Designing a minibinder against a DUF695 protein

A surface that mixes greasy side chains, charges and backbone amides poses a chemical problem: a binder must displace water from the nonpolar parts while compensating any polar group it buries. Here that surface belongs to a DUF695 domain-containing protein from Sphingomonadaceae.

Target sequence: MTNSNDNSDQPDTPWTFATGEREGIPMLLRVLADPPTEAMQAELPTLVLIQWPFESEDGRMPEEHELAQMVAFEEALVDGMDMGGWGVCVAVLTFGGTREWRCFTPDAERFQEGINEALVGQPVYPLKFAVFDDPAWMALREVQDAIA

Starting binder, 79 residues long: SPEDIDLAAILDALREVLGSIVEEVEYDPDRGLRIYISNPDGEFSPAELDVVANAIIRVLSRLLPDSGGDDLTRIYIRR

This is the structural model for those sequences.
């Protein structure tokens, strides 16, 4: 059984980062540098957006305490996906008082079961979920195009 | 002007805040400003990446205040 971490000859981090501003509001983008193959994408046609609203008076990034909670959430999410094989997080966008994780999954039921198990024992985080059918992976392509 | 970005000044300012984790700064005509970082202790945690990104945002906002707003700076992590 191989997992996503068996790529020992790959770069140390799968992420490409970009930072900038939109109308003076800071933006931080993080996207997979080596996204899943087209064959793998075909197996993951459902997009789940996970949004964490936070207080941001002037578009500032999360404060240290709230950032620590977001980090704990993301670690649980990604570890759960890697161990369970029920999804992949392909991008994280922070802008305008919201952090958004973009994930692809085989289907919403598997995603719901997986994330519920991954978050066992964690605090209740202020998450909003939106589920879309996105077999063309447009939600990733949009971020890739913005960074390109 | 944007075409004459002072890469040495940016590198110096980034290193003043972030130290030796900032390895290189370069400008790509097609992709814009590129910053290469590495973590001598291994991998960056998500928290460390957010701290690094926030510091980069602050330095670039100070050094490039009139860069147009929609330009992105790409951050690459090296082993």
């Amino acid at each position: 059984m191989t997992n996503s971490n068996d790529n020992s000859d790959q770069p140390d981090t799968p992420w490409t980062f970009a930072t900038g501003e939109r109308e003076g509001i800071p933006m931080l983008l993080r996207v997979l540098a080596d996204p899943p193959t087209e064959a793998m994408q075909a197996e993951l046609p459902t997009l789940v957006l996970i949004q964490w609203p936070f207080e941001s008076e002037d578009g500032r990034m999360p404060e240290e305490h709230e950032l620590a909670q977001m980090v704990a959430f993301e670690e649980a999410l990604v570890d759960g996906m890697d161990m369970g094989g029920w999804g992949v997080c392909v991008a994280v966008l922070t802008f305008g008082g919201t952090r958004e994780w973009r994930c692809f999954t085989p289907d919403a039921e598997r995603f719901q079961e997986g994330i519920n198990e991954a978050l066992v024992g964690q605090p209740v985080y202020p998450l909003k979920f939106a589920v879309f059918d996105d077999p063309a992976w447009m939600a990733l392509r949009e971020v890739q195009d913005a960074i390109a | 002007s944007p075409e004459d970005i002072d890469l040495a000044a940016i590198l110096d300012a980034l290193r003043e805040v972030l130290g030796s984790i900032v390895e290189e700064v370069e400008y790509d005509p097609d992709r814009g400003l590129r910053i290469y970082i590495s973590n001598p202790d291994g991998e960056f945690s998500p928290a460390e990446l957010d701290v690094v990104a926030n510091a980069i945002i602050r330095v670039l906002s100070r050094l490039l205040p009139d860069s147009g707003g929609d330009d992105l700076t790409r951050i690459y992590i090296r082993r």

Every structure and binding outcome here is predicted, and none is measured. Each variant is made from the running best and compared with it. Initially that is the starting binder, which has no reliable placement on the target.

Variant 1 combines p.Glu43Asp, p.Leu72Ala and p.Ile77Thr, and predicted affinity is essentially unchanged. Shortening two loop side chains and making the binder's third strand more polar still yields no convincing binding mode. The starting binder stays.

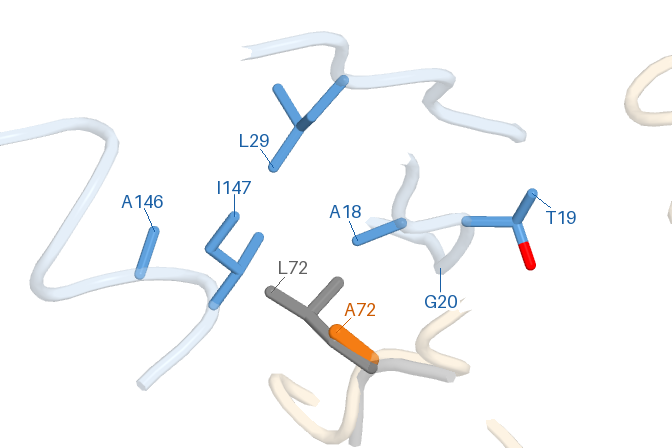
The p.Leu72Ala replacement, old side chain gray and new orange, with target residues including Ala18, Thr19 and Ala146 in blue. These views use one predicted model apiece and draw its polar contacts as dashes; the text follows the consensus of the predictions, so the two can differ.

With p.Glu43Asp, p.Ala47Lys and p.Arg78Leu in variant 2, predicted affinity holds level. The binder's Asp43 hydrogen-bonds to the backbone of target Asp12, and its Lys47 rests against target Val71, while its Leu78 finds no lasting partner. These contacts bring no clear advantage, and the replacements are dropped.

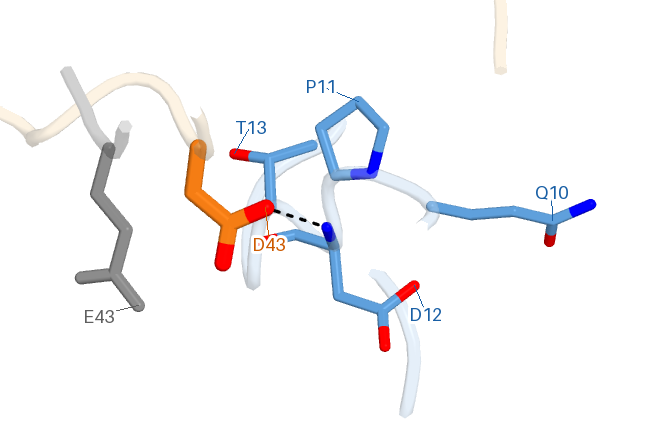
The p.Glu43Asp replacement beside target Gln10, Pro11, Asp12 and Thr13.

Variant 3 carries p.Ala55Lys, p.Ile57Arg and p.Arg79His, and predicted affinity rises sharply. Arg57, on the binder's second helix, lies against target Thr19 and Pro26, plausibly using the hydrocarbon part of its long side chain. The binder's terminal His79 meets target Asp12, while its Lys55 makes no consistent contact. No single replacement can take the credit, and all three enter the new running best.

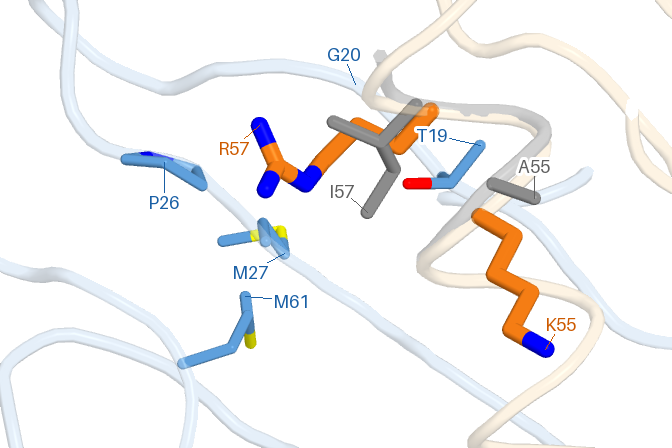
The p.Ile57Arg and p.Ala55Lys replacements with target Thr19, Pro26 and Met61.

Variant 4 introduces p.Arg31Leu, p.Pro46Met and p.Leu49Phe, and predicted affinity decreases. In the binder's second helix, Pro46 touches target Trp15 and Arg30, whereas methionine reaches only Arg30. Binder positions 31 and 49 keep their respective partners, target Ala148 and Phe17. Losing the fit of proline against tryptophan may matter, although contacts along the binder's third strand also rearrange.

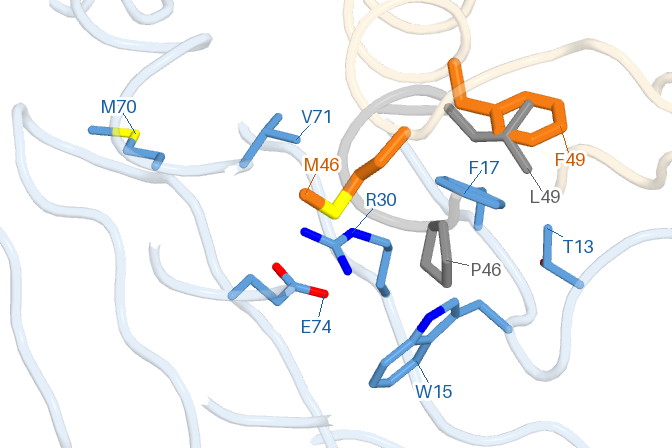
The p.Pro46Met and p.Leu49Phe replacements with target Trp15, Phe17 and Arg30.

For variant 5, p.Pro46Lys with p.Arg74Phe, predicted affinity falls steeply. Binder Lys46 gains a salt bridge to target Glu74, but leaves target Trp15 and puts positive charge beside target Arg30. On the binder's third strand, Phe74 touches target Ala18 and Ile147 but cannot reproduce arginine's hydrogen bonds to the backbone of target Ile147 and Ala148. Either exchange could be costly.

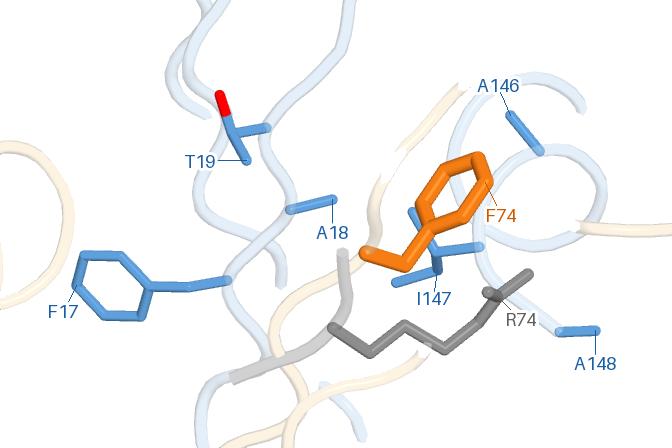
The p.Arg74Phe replacement near target Ala18, Ile147 and Ala148.

Variant 6 makes p.Arg57Ile, p.Arg58Asp and p.His79Arg, with a large decrease in predicted affinity. The binder shifts: its Ile57 keeps target Thr19 but trades Pro26 for Leu28 and Met61, and its residue 79 moves from target Asp12 to Gln10. Binder position 58 has no stable contact before or after, so the contacts do not single out a cause.

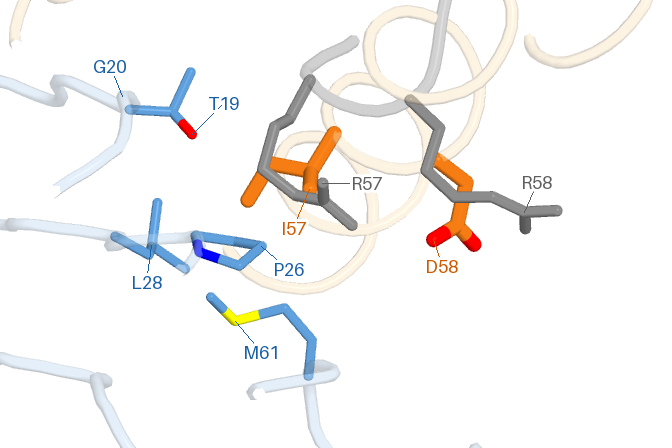
The p.Arg57Ile and p.Arg58Asp replacements with target Thr19, Pro26, Leu28 and Met61.

Variant 7 pairs p.Asp41Gly with p.Asn54Val, and predicted affinity increases. On the binder's second helix, Asn54 holds a polar amide against target Leu28 and Met61. Valine keeps both contacts and adds target Leu67, a likely better match for this greasy patch. Binder Ser45 and Arg57 also gain hydrogen bonds to target Glu75 and Thr19, respectively. Binder loop position 41 has no steady partner either way, but could contribute indirectly. This becomes the running best.

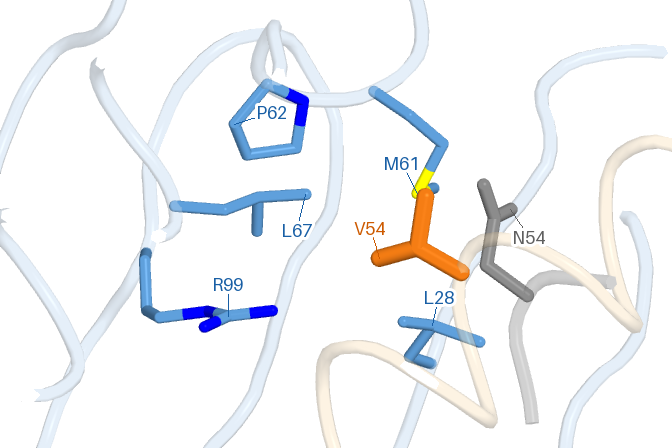
The p.Asn54Val replacement among target Leu28, Met61 and Leu67.

In variant 8, p.Arg15Gln and p.His79Arg leave predicted affinity about where it is. Position 15, in the binder's first helix, does not engage the target, and binder residue 79, by now without a regular partner, only grazes target Pro11 as arginine. Neither is kept.

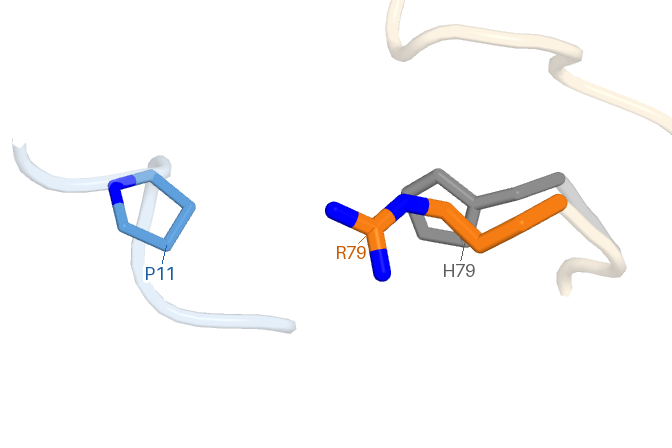
The p.His79Arg replacement near target Pro11.

Variant 9 brings p.Gly68Pro and p.Ile77Pro, with no appreciable change in predicted affinity. Binder Pro77 keeps target Phe17 and adds Thr13, but binder Ile75 loses its packing against that phenylalanine, perhaps an even trade. Binder loop position 68 remains unengaged, and the running best stands.

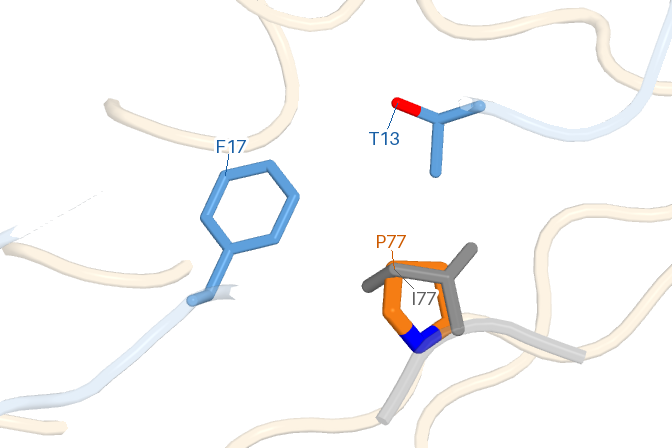
The p.Ile77Pro replacement with target Thr13 and Phe17.

Under p.Leu49Ile, p.Val51Leu and p.Arg57Leu in variant 10, predicted affinity falls greatly. Binder positions 49 and 51 still touch target Phe17 and Leu67, respectively. Binder Arg57, however, hydrogen-bonds to target Thr19 and the Gly20 backbone, forms a salt bridge with Glu21, and lies across Thr19, Pro26, Leu28 and Met61. Leucine retains only target Pro26 and Met61, a plausible source of the loss.

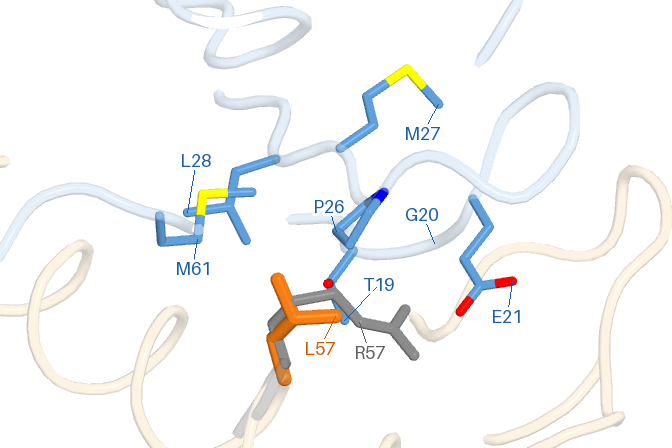
The p.Arg57Leu replacement with target Thr19, Gly20, Glu21, Pro26 and Met61.

Variant 11 has p.Arg57Ile and p.His79Arg, and predicted affinity stays roughly constant. Binder Ile57 gives up arginine's polar bonds but, unlike leucine, preserves its packing, including target Thr19 and Leu28. Binder Arg79 and Arg58 gain hydrogen bonds to the backbone of target Gln10 and Met61, respectively, which may compensate. The contrast with variant 6 casts suspicion on p.Arg58Asp, though the parent designs differ. The running best is retained.

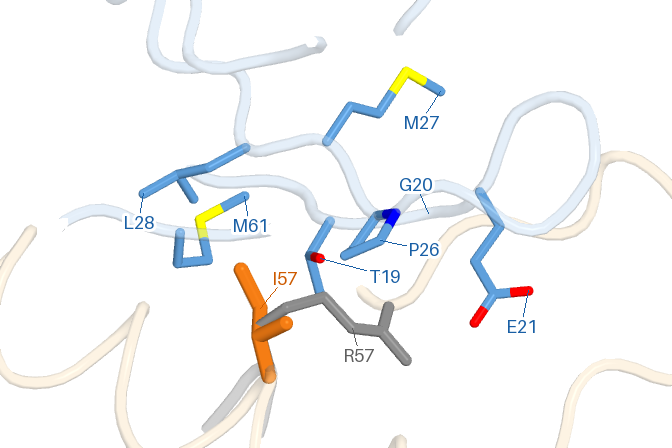
The p.Arg57Ile replacement with target Thr19, Pro26, Leu28 and Met61.

Variant 12 combines p.Gly69Glu, p.Thr73Glu and p.Ile75Trp. Predicted affinity decreases sharply, and the binder can no longer be placed reliably. In the running best, binder Thr73 and Ile75 pair backbone to backbone with target Thr19 and Phe17, like neighbouring strands in a sheet. Bulky tryptophan might disrupt this pairing, and glutamate at binder loop position 69 might repel nearby target Glu21.

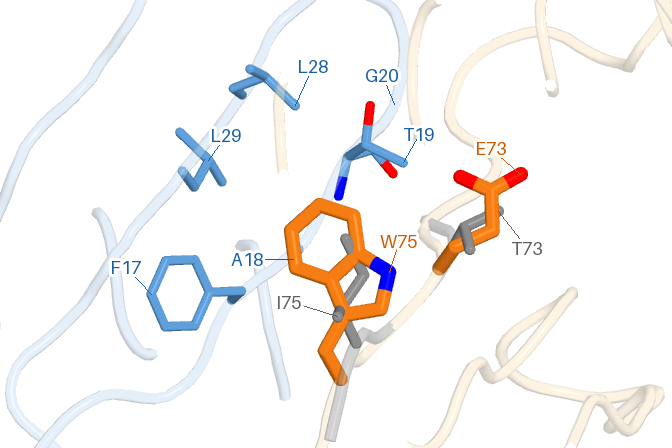
The p.Ile75Trp and p.Thr73Glu replacements with target Phe17, Ala18 and Thr19.

With p.Asp50Tyr, p.Ala53Val and p.Val54Trp, variant 13 shows a steep fall in predicted affinity. Binder Asp50 forms salt bridges with target Arg30 and Arg99. Tyrosine touches both and hydrogen-bonds to the former, but offers no countercharge. Binder residue 53 moves from target Leu28 to Phe17, and binder Trp54 keeps only target Met61. Three larger side chains probably crowd this helix face.

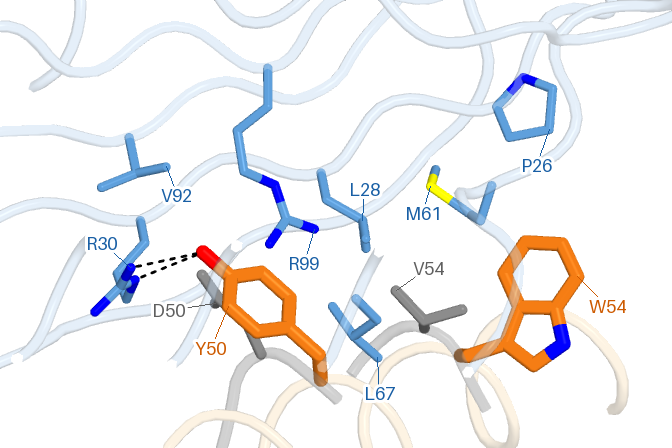
The p.Asp50Tyr and p.Val54Trp replacements with target Leu28, Arg30, Met61 and Arg99.

Variant 14 carries p.Glu43Ala, p.Arg58Asp and p.Ser61Gln, and predicted affinity decreases heavily. Binder position 43 remains unengaged, and its position 61 loses only glancing contacts. Binder Asp58 loses arginine's hydrogen bond to the backbone of target Pro62, and the adjacent binder Arg57 loses its bond to target Thr19. An acid near target Glu63 may also be unfavorable.

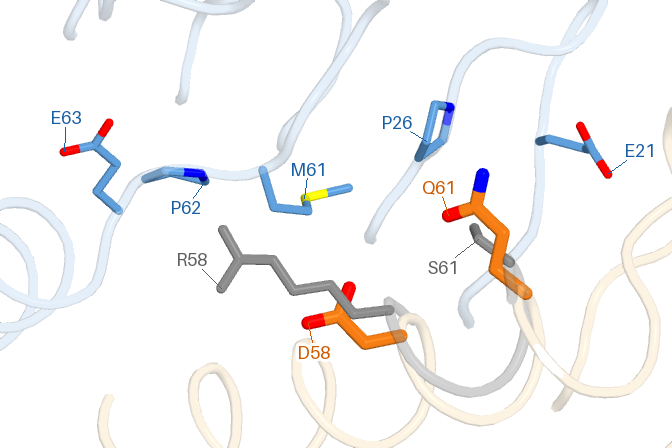
The p.Arg58Asp and p.Ser61Gln replacements with target Glu21, Pro62 and Glu63.

For p.Glu48Leu and p.Arg74Pro in variant 15, predicted affinity falls a long way. Binder Leu48 removes a negative charge beside target Glu75, seemingly a relief. Binder Pro74, however, loses the hydrogen bonds to target Ile147 and Ala148, and its constrained backbone may distort the paired strand.

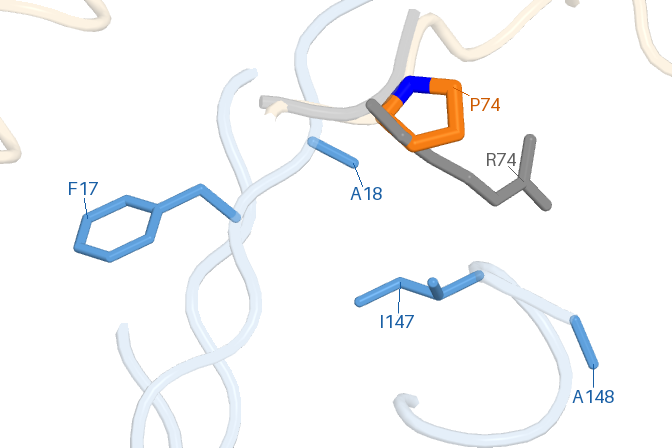
The p.Arg74Pro replacement with target Phe17, Ala18, Ile147 and Ala148.

Variant 16 makes p.Leu49Val, p.Asp50Asn and p.Leu72Asn. Predicted affinity decreases greatly, and no dependable binding mode remains. The two binder leucines normally cover target Phe17 and Ala18, and neutral asparagine cannot replace aspartate's salt bridges to target Arg30 and Arg99. Lost packing, lost charge or both could be responsible.

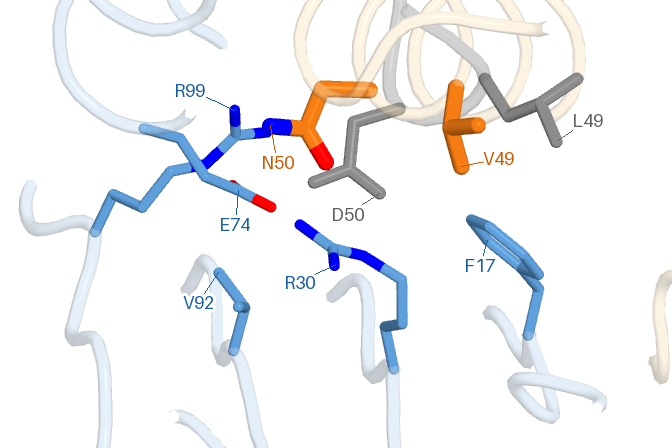
The p.Asp50Asn and p.Leu49Val replacements, overlaid on the earlier design's pose, with target Phe17, Arg30 and Arg99.

Variant 17 joins p.Ser45Asn to p.Arg58Tyr, and predicted affinity falls sharply. The binder's loop residue 45 still hydrogen-bonds to target Glu75, but its Tyr58 loses the bond to target Pro62, and its Arg57 loses the bond to target Thr19. The echo of variant 14 suggests that binder Arg58 helps support this region.

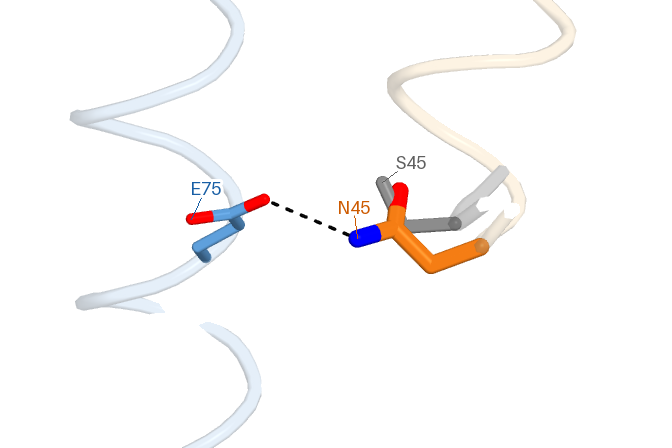
The p.Ser45Asn replacement beside target Glu75.

In variant 18, p.Asp12Ala and p.Gly68Pro leave predicted affinity much the same. Neither binder position, one in the first helix and one in a loop, holds on to the target before or after. Neither replacement is kept.

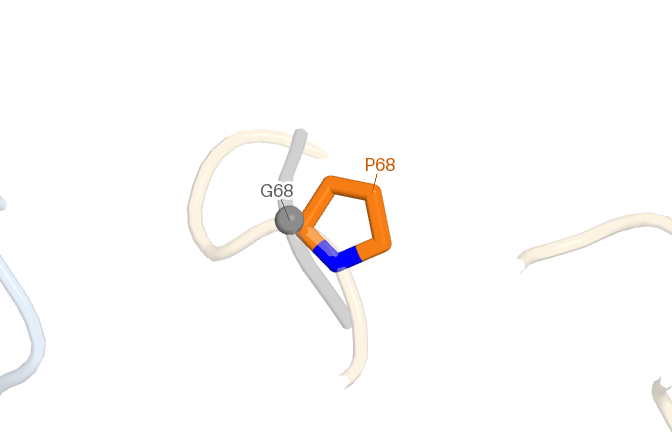
The p.Gly68Pro replacement, with no target residue close enough to draw.

The best design overall is variant 7, with predicted affinity far above the start and a confidently modelled interface. It carries p.Asp41Gly, p.Asn54Val, p.Ala55Lys, p.Ile57Arg and p.Arg79His.

Final sequence: SPEDIDLAAILDALREVLGSIVEEVEYDPDRGLRIYISNPGGEFSPAELDVVAVKIRRVLSRLLPDSGGDDLTRIYIRH

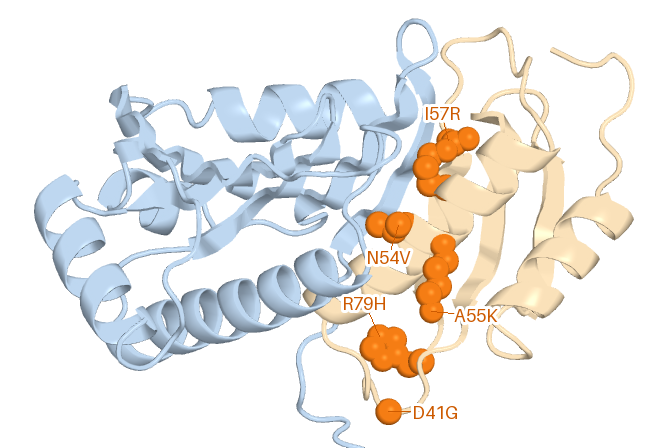
The whole final complex, target pale blue and binder pale orange, with side chains that differ from the start as orange spheres.

The predictions favor a binder that grips this target with its second helix and third strand, though grouped replacements make each preference an inference. On the binder's helix, they favor Pro46 against target Trp15, a hydrophobic residue 49 against target Phe17, and Asp50 between target Arg30 and Arg99. Compact nonpolar residues at binder positions 53 and 54 suit the patch of target Leu28, Met61 and Leu67. Binder position 57 appears to need broad packing across target Thr19, Pro26, Leu28 and Met61, supplied by arginine or, in one setting, isoleucine. Arginines at binder positions 58 and 74 offer hydrogen bonds to the target backbone, while binder Thr73 and Ile75 maintain strand pairing. The predictions argue against adding bulk to these close-fitting faces, neutralizing binder Asp50, placing positive charge beside target Arg30, or removing either of those two arginines from the binder.